A phenylalanine on one helix of the target, a TIGR03086 family protein from Nocardiopsis, anchored a hydrophobic patch bordered by mostly acidic residues. An 88-residue minibinder was modelled against this site.

Target: MVSENTVYSALDFTAGKIRGIGDVPLTASTPCTEWNLGQVLNHMINALDLMGRGLAGEGIDRASLDPEATAATPISGAPEAAFAAAAARARTVFADPGIWDRELTGAFSGDCARDVAGVVVGDVTAHGWDIARATGQDETVPEPLVDEAYAFARGFLRPELRGALFGPEVQLGPDATKTRQLMAFLGRQP

Starting binder: MKKNRELSFMERKVYRFIKNSGDPEVYSIFQKSPDINSIESLVDFLSKLPSKEFKIDILMSIGILYSKFPPYKSGYRYFKKKIKKFKK

A model of the two together, with the target as the first chain:
Amino acid sequence: MVSENTVYSALDFTAGKIRGIGDVPLTASTPCTEWNLGQVLNHMINALDLMGRGLAGEGIDRASLDPEATAATPISGAPEAAFAAAAARARTVFADPGIWDRELTGAFSGDCARDVAGVVVGDVTAHGWDIARATGQDETVPEPLVDEAYAFARGFLRPELRGALFGPEVQLGPDATKTRQLMAFLGRQP
Amino acid sequence: MKKNRELSFMERKVYRFIKNSGDPEVYSIFQKSPDINSIESLVDFLSKLPSKEFKIDILMSIGILYSKFPPYKSGYRYFKKKIKKFKK
């Protein structure tokens, strides 16, 4: 079950990949074939910021979470600093043990915090991997995080949804690492 | 009466919207409906409801979470198409 430590692990993994971008241009291609590196960073950081604000009870326009909007909205300042600010808010939100019993409102009305946390973990981890692939960094998702993200993903992305909502799972050989299994399940070509 | 099994993510979402609305007719429709395990079963359920705004709110709420994990885009485009169906 996704926990606050799962969220922290996802944030740490992806913060490391952002620090390692170096001089790779933001126009670089990524595994998200519709998005370059800058657009992946925009989407992930803007989505994390908005989701953290919504979990904290701030009024968030649900349309602002549209991935076309988040990818198109430039982040303020350097990606590392922008991610750190959004991540700090998420850490504060999930450090409150009351979050797991809180009635969510506004944009997340009808959601439980556990499901929203799982989506945050999945989004941040997958885009951390996209950044690592796009920039030639170590792609390995640490075992506690990879197992927890995959367990959530299997419950959230049930087989009945693939035909209508997203594409088929990418097939892998029998010796695929856990990281590659997770990313293939998430519709990437690992 | 609630269904006899653990609710899916979509069913939990639908249930909480219904609970917050306080509408006993909508609650009765939910209890009598087939399991909501797929997009088609969700759309079929929502077609039974009288309020356009309520249907749109549920679809938007579900679509946002599916648009983030794992296909960041295709899920939300799919839900936007379904929302247009209910705006008429």

That residue, target Phe156, initially met binder Phe9, Leu65, Tyr66 and Phe69. Each candidate made one replacement in the working design, the best binder up to that point. All structures and effects were predicted computationally, and none was measured.

## Candidate 1: K13Y

With K13Y, predicted binding came out weaker than for the starting design. Binder Lys13, in helix 1, had formed a salt bridge with target Asp111, which a neutral tyrosine could not supply. The variant could not be placed reliably, so its contacts were unknown.

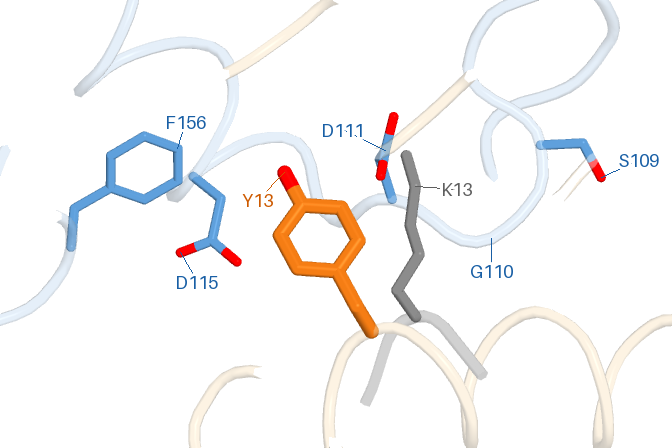
K13Y near target Asp111 and Asp115, with the old side chain gray, the new one orange and target residues blue. Each close-up shows one of several predicted models, with close polar atoms joined by dashes; the text follows the consensus of the predictions, so the two can differ.

## Candidate 2: R16E

The R16E variant was predicted to bind worse. Binder Arg16, also in helix 1, had paired with target Glu103 and rested against Gly110. Reversing the charge probably turned attraction into repulsion, although no dependable structure emerged to show it.

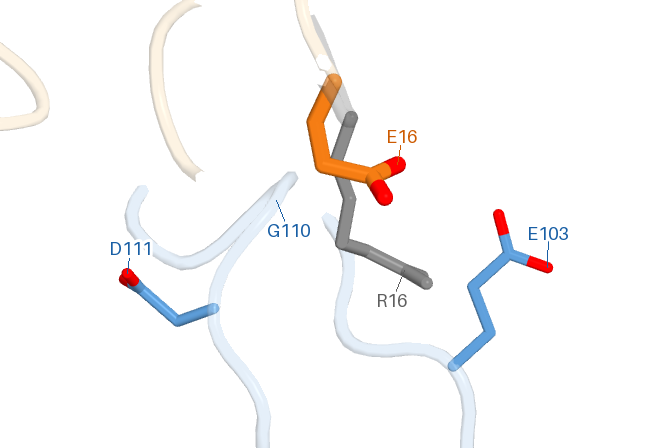
R16E beside target Glu103, Gly110 and Asp111.

## Candidate 3: P70S

P70S appeared favorable to modelled binding and entered the working design. In the binder loop after helix 4, Pro70 had made a backbone hydrogen bond to target Arg188. Serine instead bonded to the backbone of target Leu165 and touched Phe166, while binder Phe69 and Pro71 engaged target Arg188. Unlike proline, serine can donate hydrogen bonds and leaves the backbone flexible, which may have helped the loop settle.

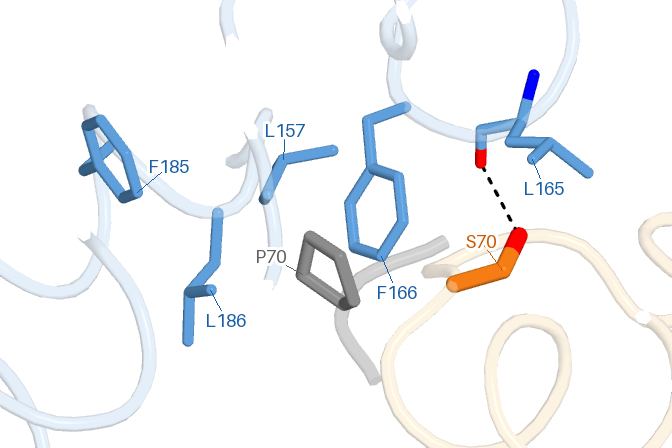
P70S among target Leu157, Leu165 and Phe166.

## Candidate 4: K19V

Incorporating K19V left predicted affinity about the same, and it was not kept. Neither lysine nor valine at this helix 1 position made lasting contact with the target.

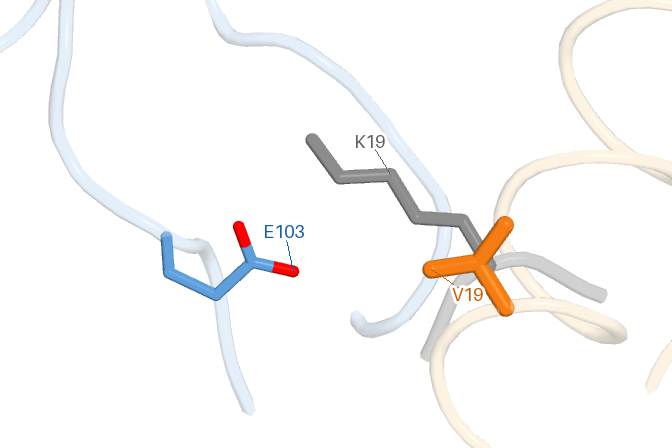
K19V with target Glu103.

## Candidate 5: S38K

Much weaker binding was computed for S38K. Binder Ser38, in a loop, had only grazed target Glu160 and Leu161, and the variant's placement was uncertain. Such slight contacts did not explain the loss.

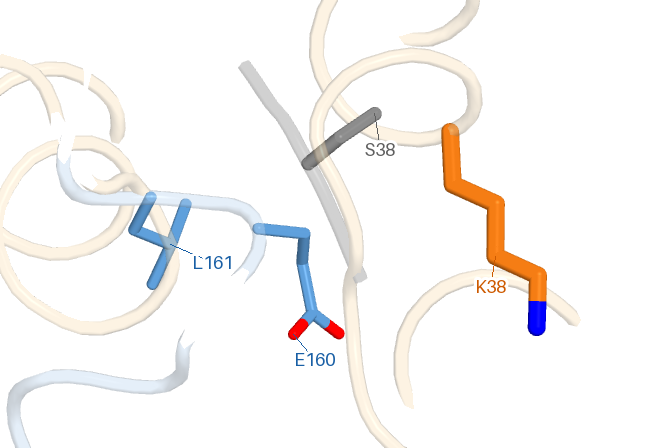
S38K laid onto the earlier design's pose, near target Glu160 and Leu161.

## Candidate 6: K68Y

With K68Y, predicted binding came out about equal to that of the working design, so lysine stayed. Binder Lys68, in helix 4, lay against target Ala47, Met51, Leu65, Val119 and Asp123 and bonded to the backbone of that leucine. Tyrosine preserved these contacts and reached target His43 and Pro67, but losses at neighboring binder residues may have cancelled any benefit.

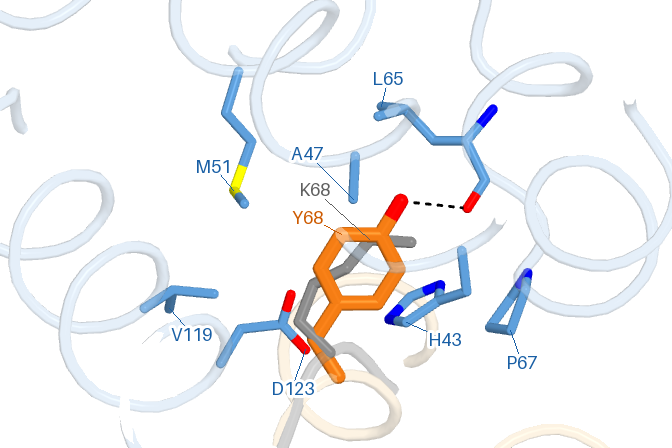
K68Y among target His43, Met51, Leu65 and Asp123.

## Candidate 7: K68S

The K68S variant was predicted to bind better and became the working design. Serine gave up lysine's broad packing and made a backbone hydrogen bond to target His43. Elsewhere, the backbone of binder Ile39 gained a bond to target Glu160, and binder Met10 shifted from target Leu161 to Arg158. Since lysine and tyrosine had fared alike, a small residue may have allowed a better seating than either large one.

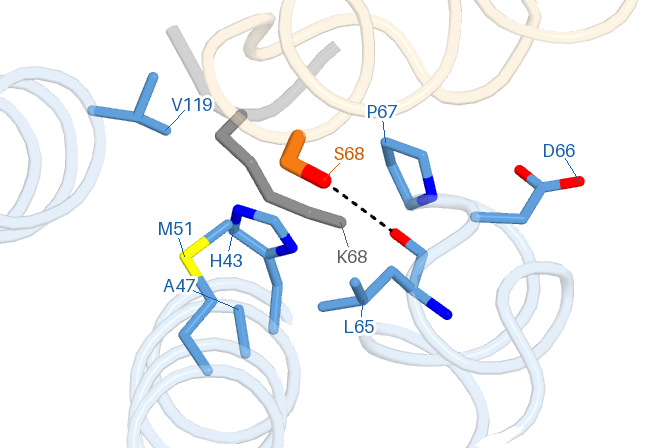
K68S near target His43, Leu65 and Val119.

## Candidate 8: R12M

R12M appeared strongly unfavorable to modelled binding. Binder Arg12, in helix 1, had formed a salt bridge with target Asp115, whereas uncharged methionine found no stable partner. Binder Lys13 also lost its packing against target Gly110 and Asp111, suggesting that the bridge helped hold this helix in place.

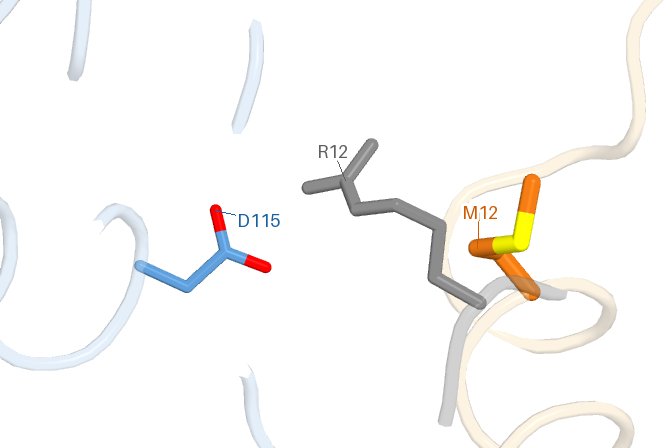
R12M opposite target Asp115.

## Candidate 9: K73Y

Incorporating K73Y reduced predicted affinity. The binder's loop residue Lys73 had bonded through its backbone to target Glu34 and touched Glu68. Tyrosine covered more of the target, including Trp35 and Pro67, and hydrogen-bonded to Glu68. However, the bond to Glu34 disappeared, as did one from binder Tyr72 to target Gly167, so the ring may have displaced the loop.

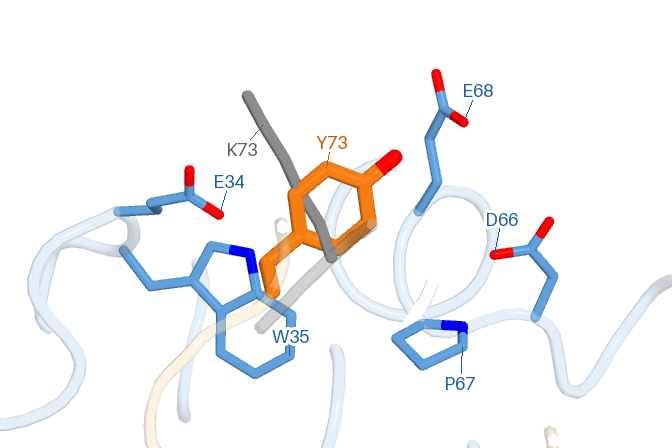
K73Y beside target Glu34, Trp35, Pro67 and Glu68.

## Candidate 10: Y76H

Weaker binding was computed for Y76H. Binder Tyr76, in helix 5, had leaned on target Asp66. Histidine added a hydrogen bond there and touched target Pro67, so local contacts did not explain the decline. Distant changes, including the lost bond from binder Ile39 to target Glu160, may have contributed.

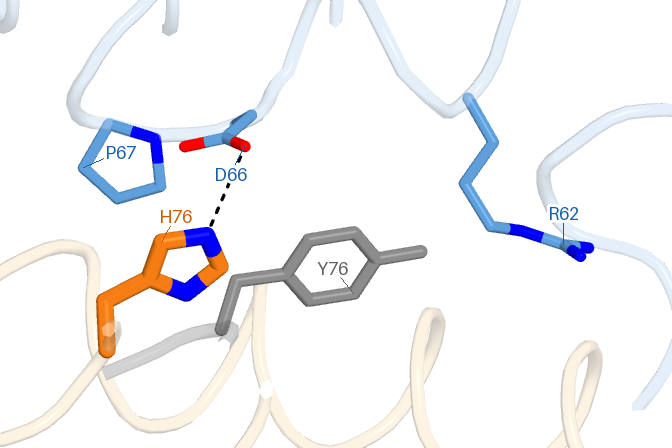
Y76H near target Arg62, Asp66 and Pro67.

## Candidate 11: Y66N

The Y66N variant was predicted to bind far worse. Binder Tyr66, in helix 4, had lain against target Phe156 and Leu161 and hydrogen-bonded to the Phe156 backbone. Asparagine still touched the patch but lost that bond. It was probably too short and polar to replace a ring that could both cover a hydrophobic surface and reach the backbone.

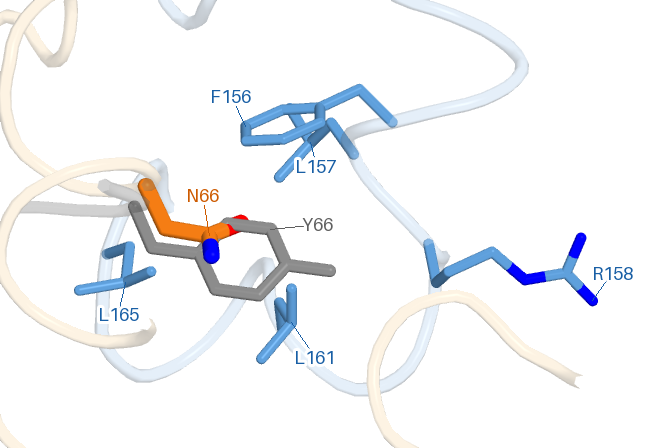
Y66N against target Phe156, Leu161 and Leu165.

## Candidate 12: R12K

R12K appeared unfavorable to modelled binding. Lysine retained the positive charge of binder Arg12 but not its salt bridge with target Asp115. Together with the larger loss for methionine, this suggested that charge helped, but that arginine's reach and broad guanidinium group also mattered.

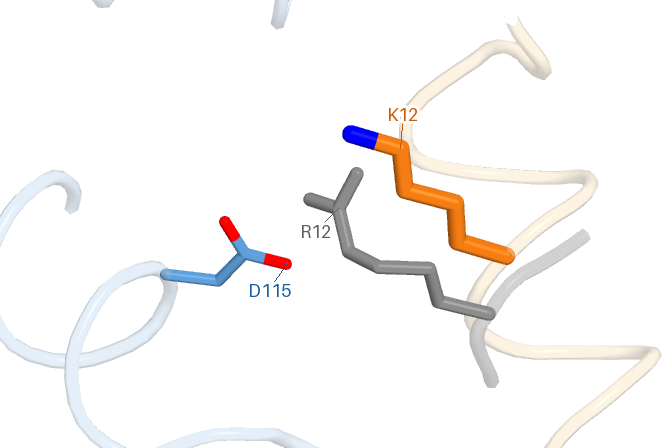
R12K opposite target Asp115.

## Candidate 13: M60E

Incorporating M60E raised predicted affinity, and it joined P70S and K68S in the working design. Binder Met60, in helix 4, had only brushed target Arg62, whereas glutamate formed a salt bridge with it, the likely source of the gain. Binder Lys80 also paired with target Asp66, and the backbones of binder Lys73 and target Glu68 became hydrogen-bonded.

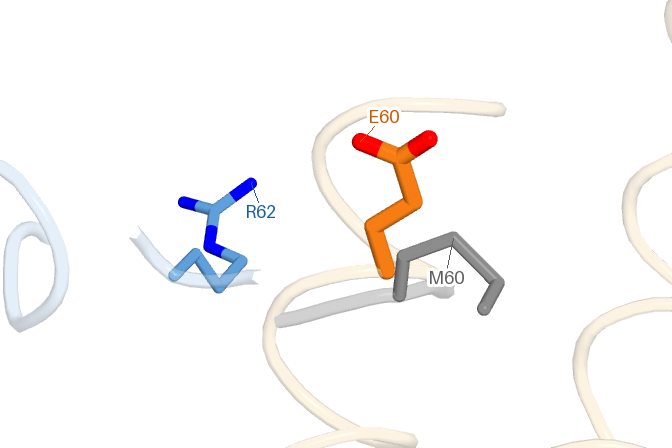
M60E beside target Arg62.

## Candidate 14: S74K

Much weaker binding was computed for S74K. At this helix 5 position, both serine and lysine scarcely reached target Glu34, leaving no clear local explanation. Elsewhere, binder Phe69 lost contact with target Leu157, and binder Tyr72 with target Glu34.

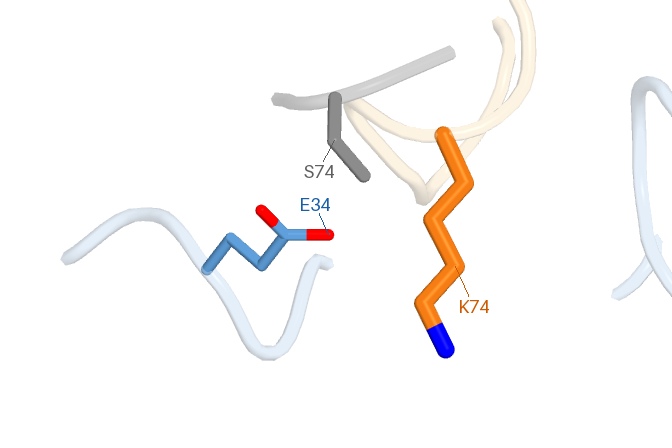
S74K near target Glu34, with the old binder laid onto the new pose.

## Candidate 15: Y78V

With Y78V, predicted binding came out weaker than for the working design. Binder Tyr78, in helix 5, had spanned target Leu161, Ala164 and Leu165. Valine merely skimmed Ala164 and was apparently too small to cover this hydrophobic surface.

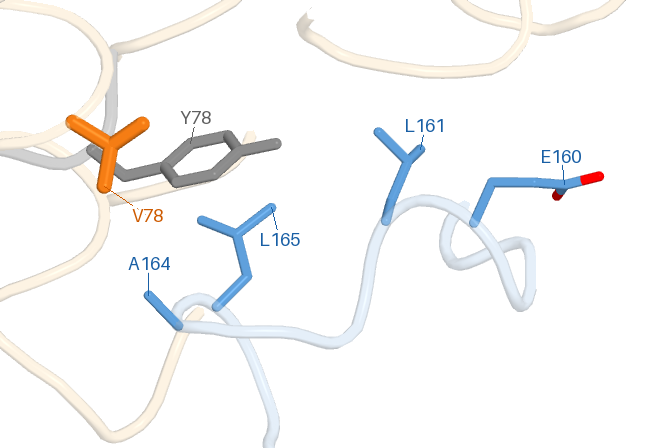
Y78V near target Leu161, Ala164 and Leu165.

## Candidate 16: S67G

The S67G variant was predicted to bind about as well as the working design and was not adopted. Binder Ser67, in helix 4, had rested on target Pro67, which glycine hardly reached. That small contact seemed to contribute little.

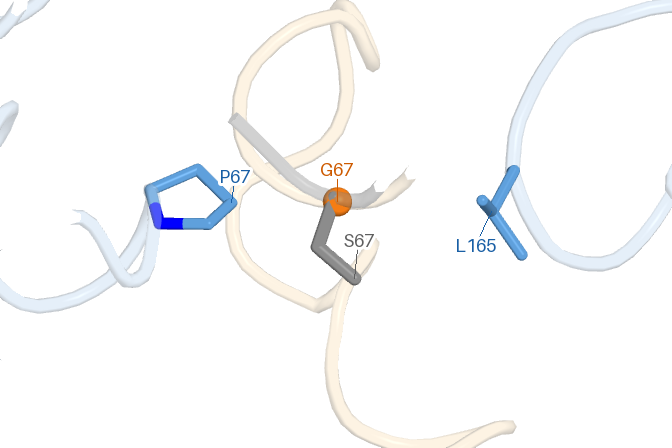
S67G with target Pro67 and Leu165.

## Candidate 17: K73P

K73P appeared unfavorable to modelled binding. The backbone of binder Lys73 had hydrogen-bonded to target Glu34 and Glu68. Proline, which lacks an amide hydrogen, touched target Glu34 and Trp35 but made neither bond. Like tyrosine, it removed both backbone bonding and a positive charge beside acidic residues, and either loss could have mattered.

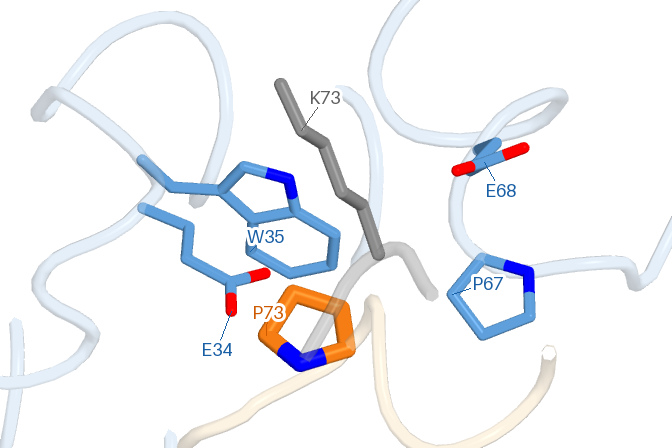
K73P beside target Glu34, Trp35 and Glu68.

## Candidate 18: S61K

Incorporating S61K sharply reduced predicted affinity. Binder Ser61, in helix 4, had made only glancing contact with target Arg62, Ser109 and Asp111. Lysine bonded to the backbone of target Ser109 but brought its positive charge close to Arg62, and repulsion probably outweighed the new bond.

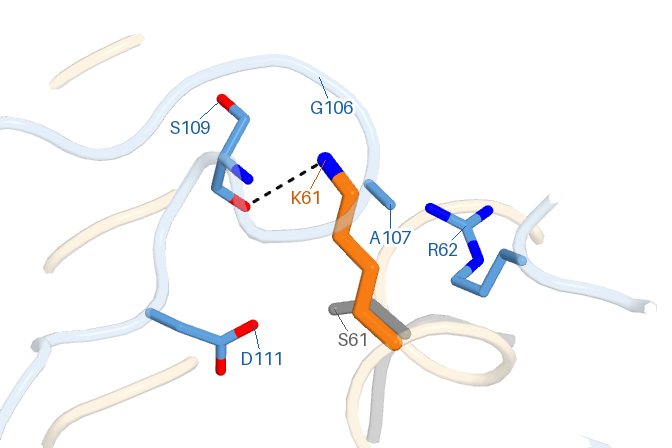
S61K among target Arg62, Ser109 and Asp111.

## The resulting design and the target's preferences

The best design carried P70S, K68S and M60E and was predicted to bind far better than the starting binder.

Final binder: MKKNRELSFMERKVYRFIKNSGDPEVYSIFQKSPDINSIESLVDFLSKLPSKEFKIDILESIGILYSSFSPYKSGYRYFKKKIKKFKK

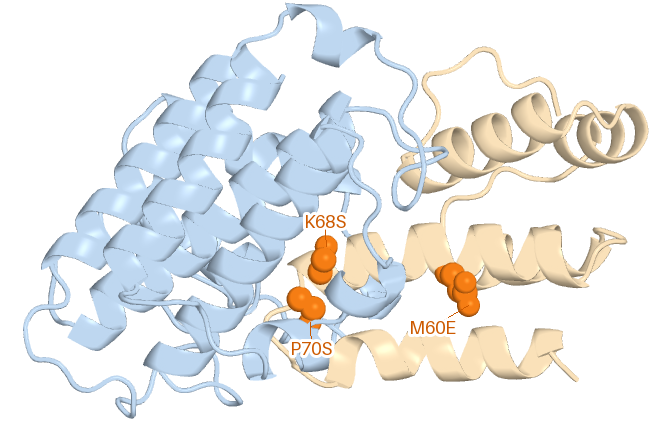
The final complex, with the target pale blue, the binder pale orange and the side chains that differ from the start as orange spheres.

The predictions favored aromatic binder residues over the target's hydrophobic patch around Phe156, Leu161 and Leu165. Binder Tyr66 and Tyr78 both outperformed smaller residues, while Phe69, Tyr72 and Phe79 also packed there but were not varied. Around the patch, complementary charges were preferred: binder Arg12, Lys13 and Arg16 faced target Asp115, Asp111 and Glu103, respectively, and binder Glu60 faced target Arg62. At the end of binder helix 4 and in the following loop, the predictions favored serine at positions 68 and 70 and lysine at 73, all engaged in hydrogen bonds involving backbone atoms.

They disfavored removing the binder's helix 1 salt bridges, even by exchanging arginine for lysine at position 12, as well as histidine at 76 and lysine in place of the marginal serines at 38, 61 and 74. A larger side chain that merely touched more of the target, as tyrosine did at binder positions 68 and 73, brought no predicted gain.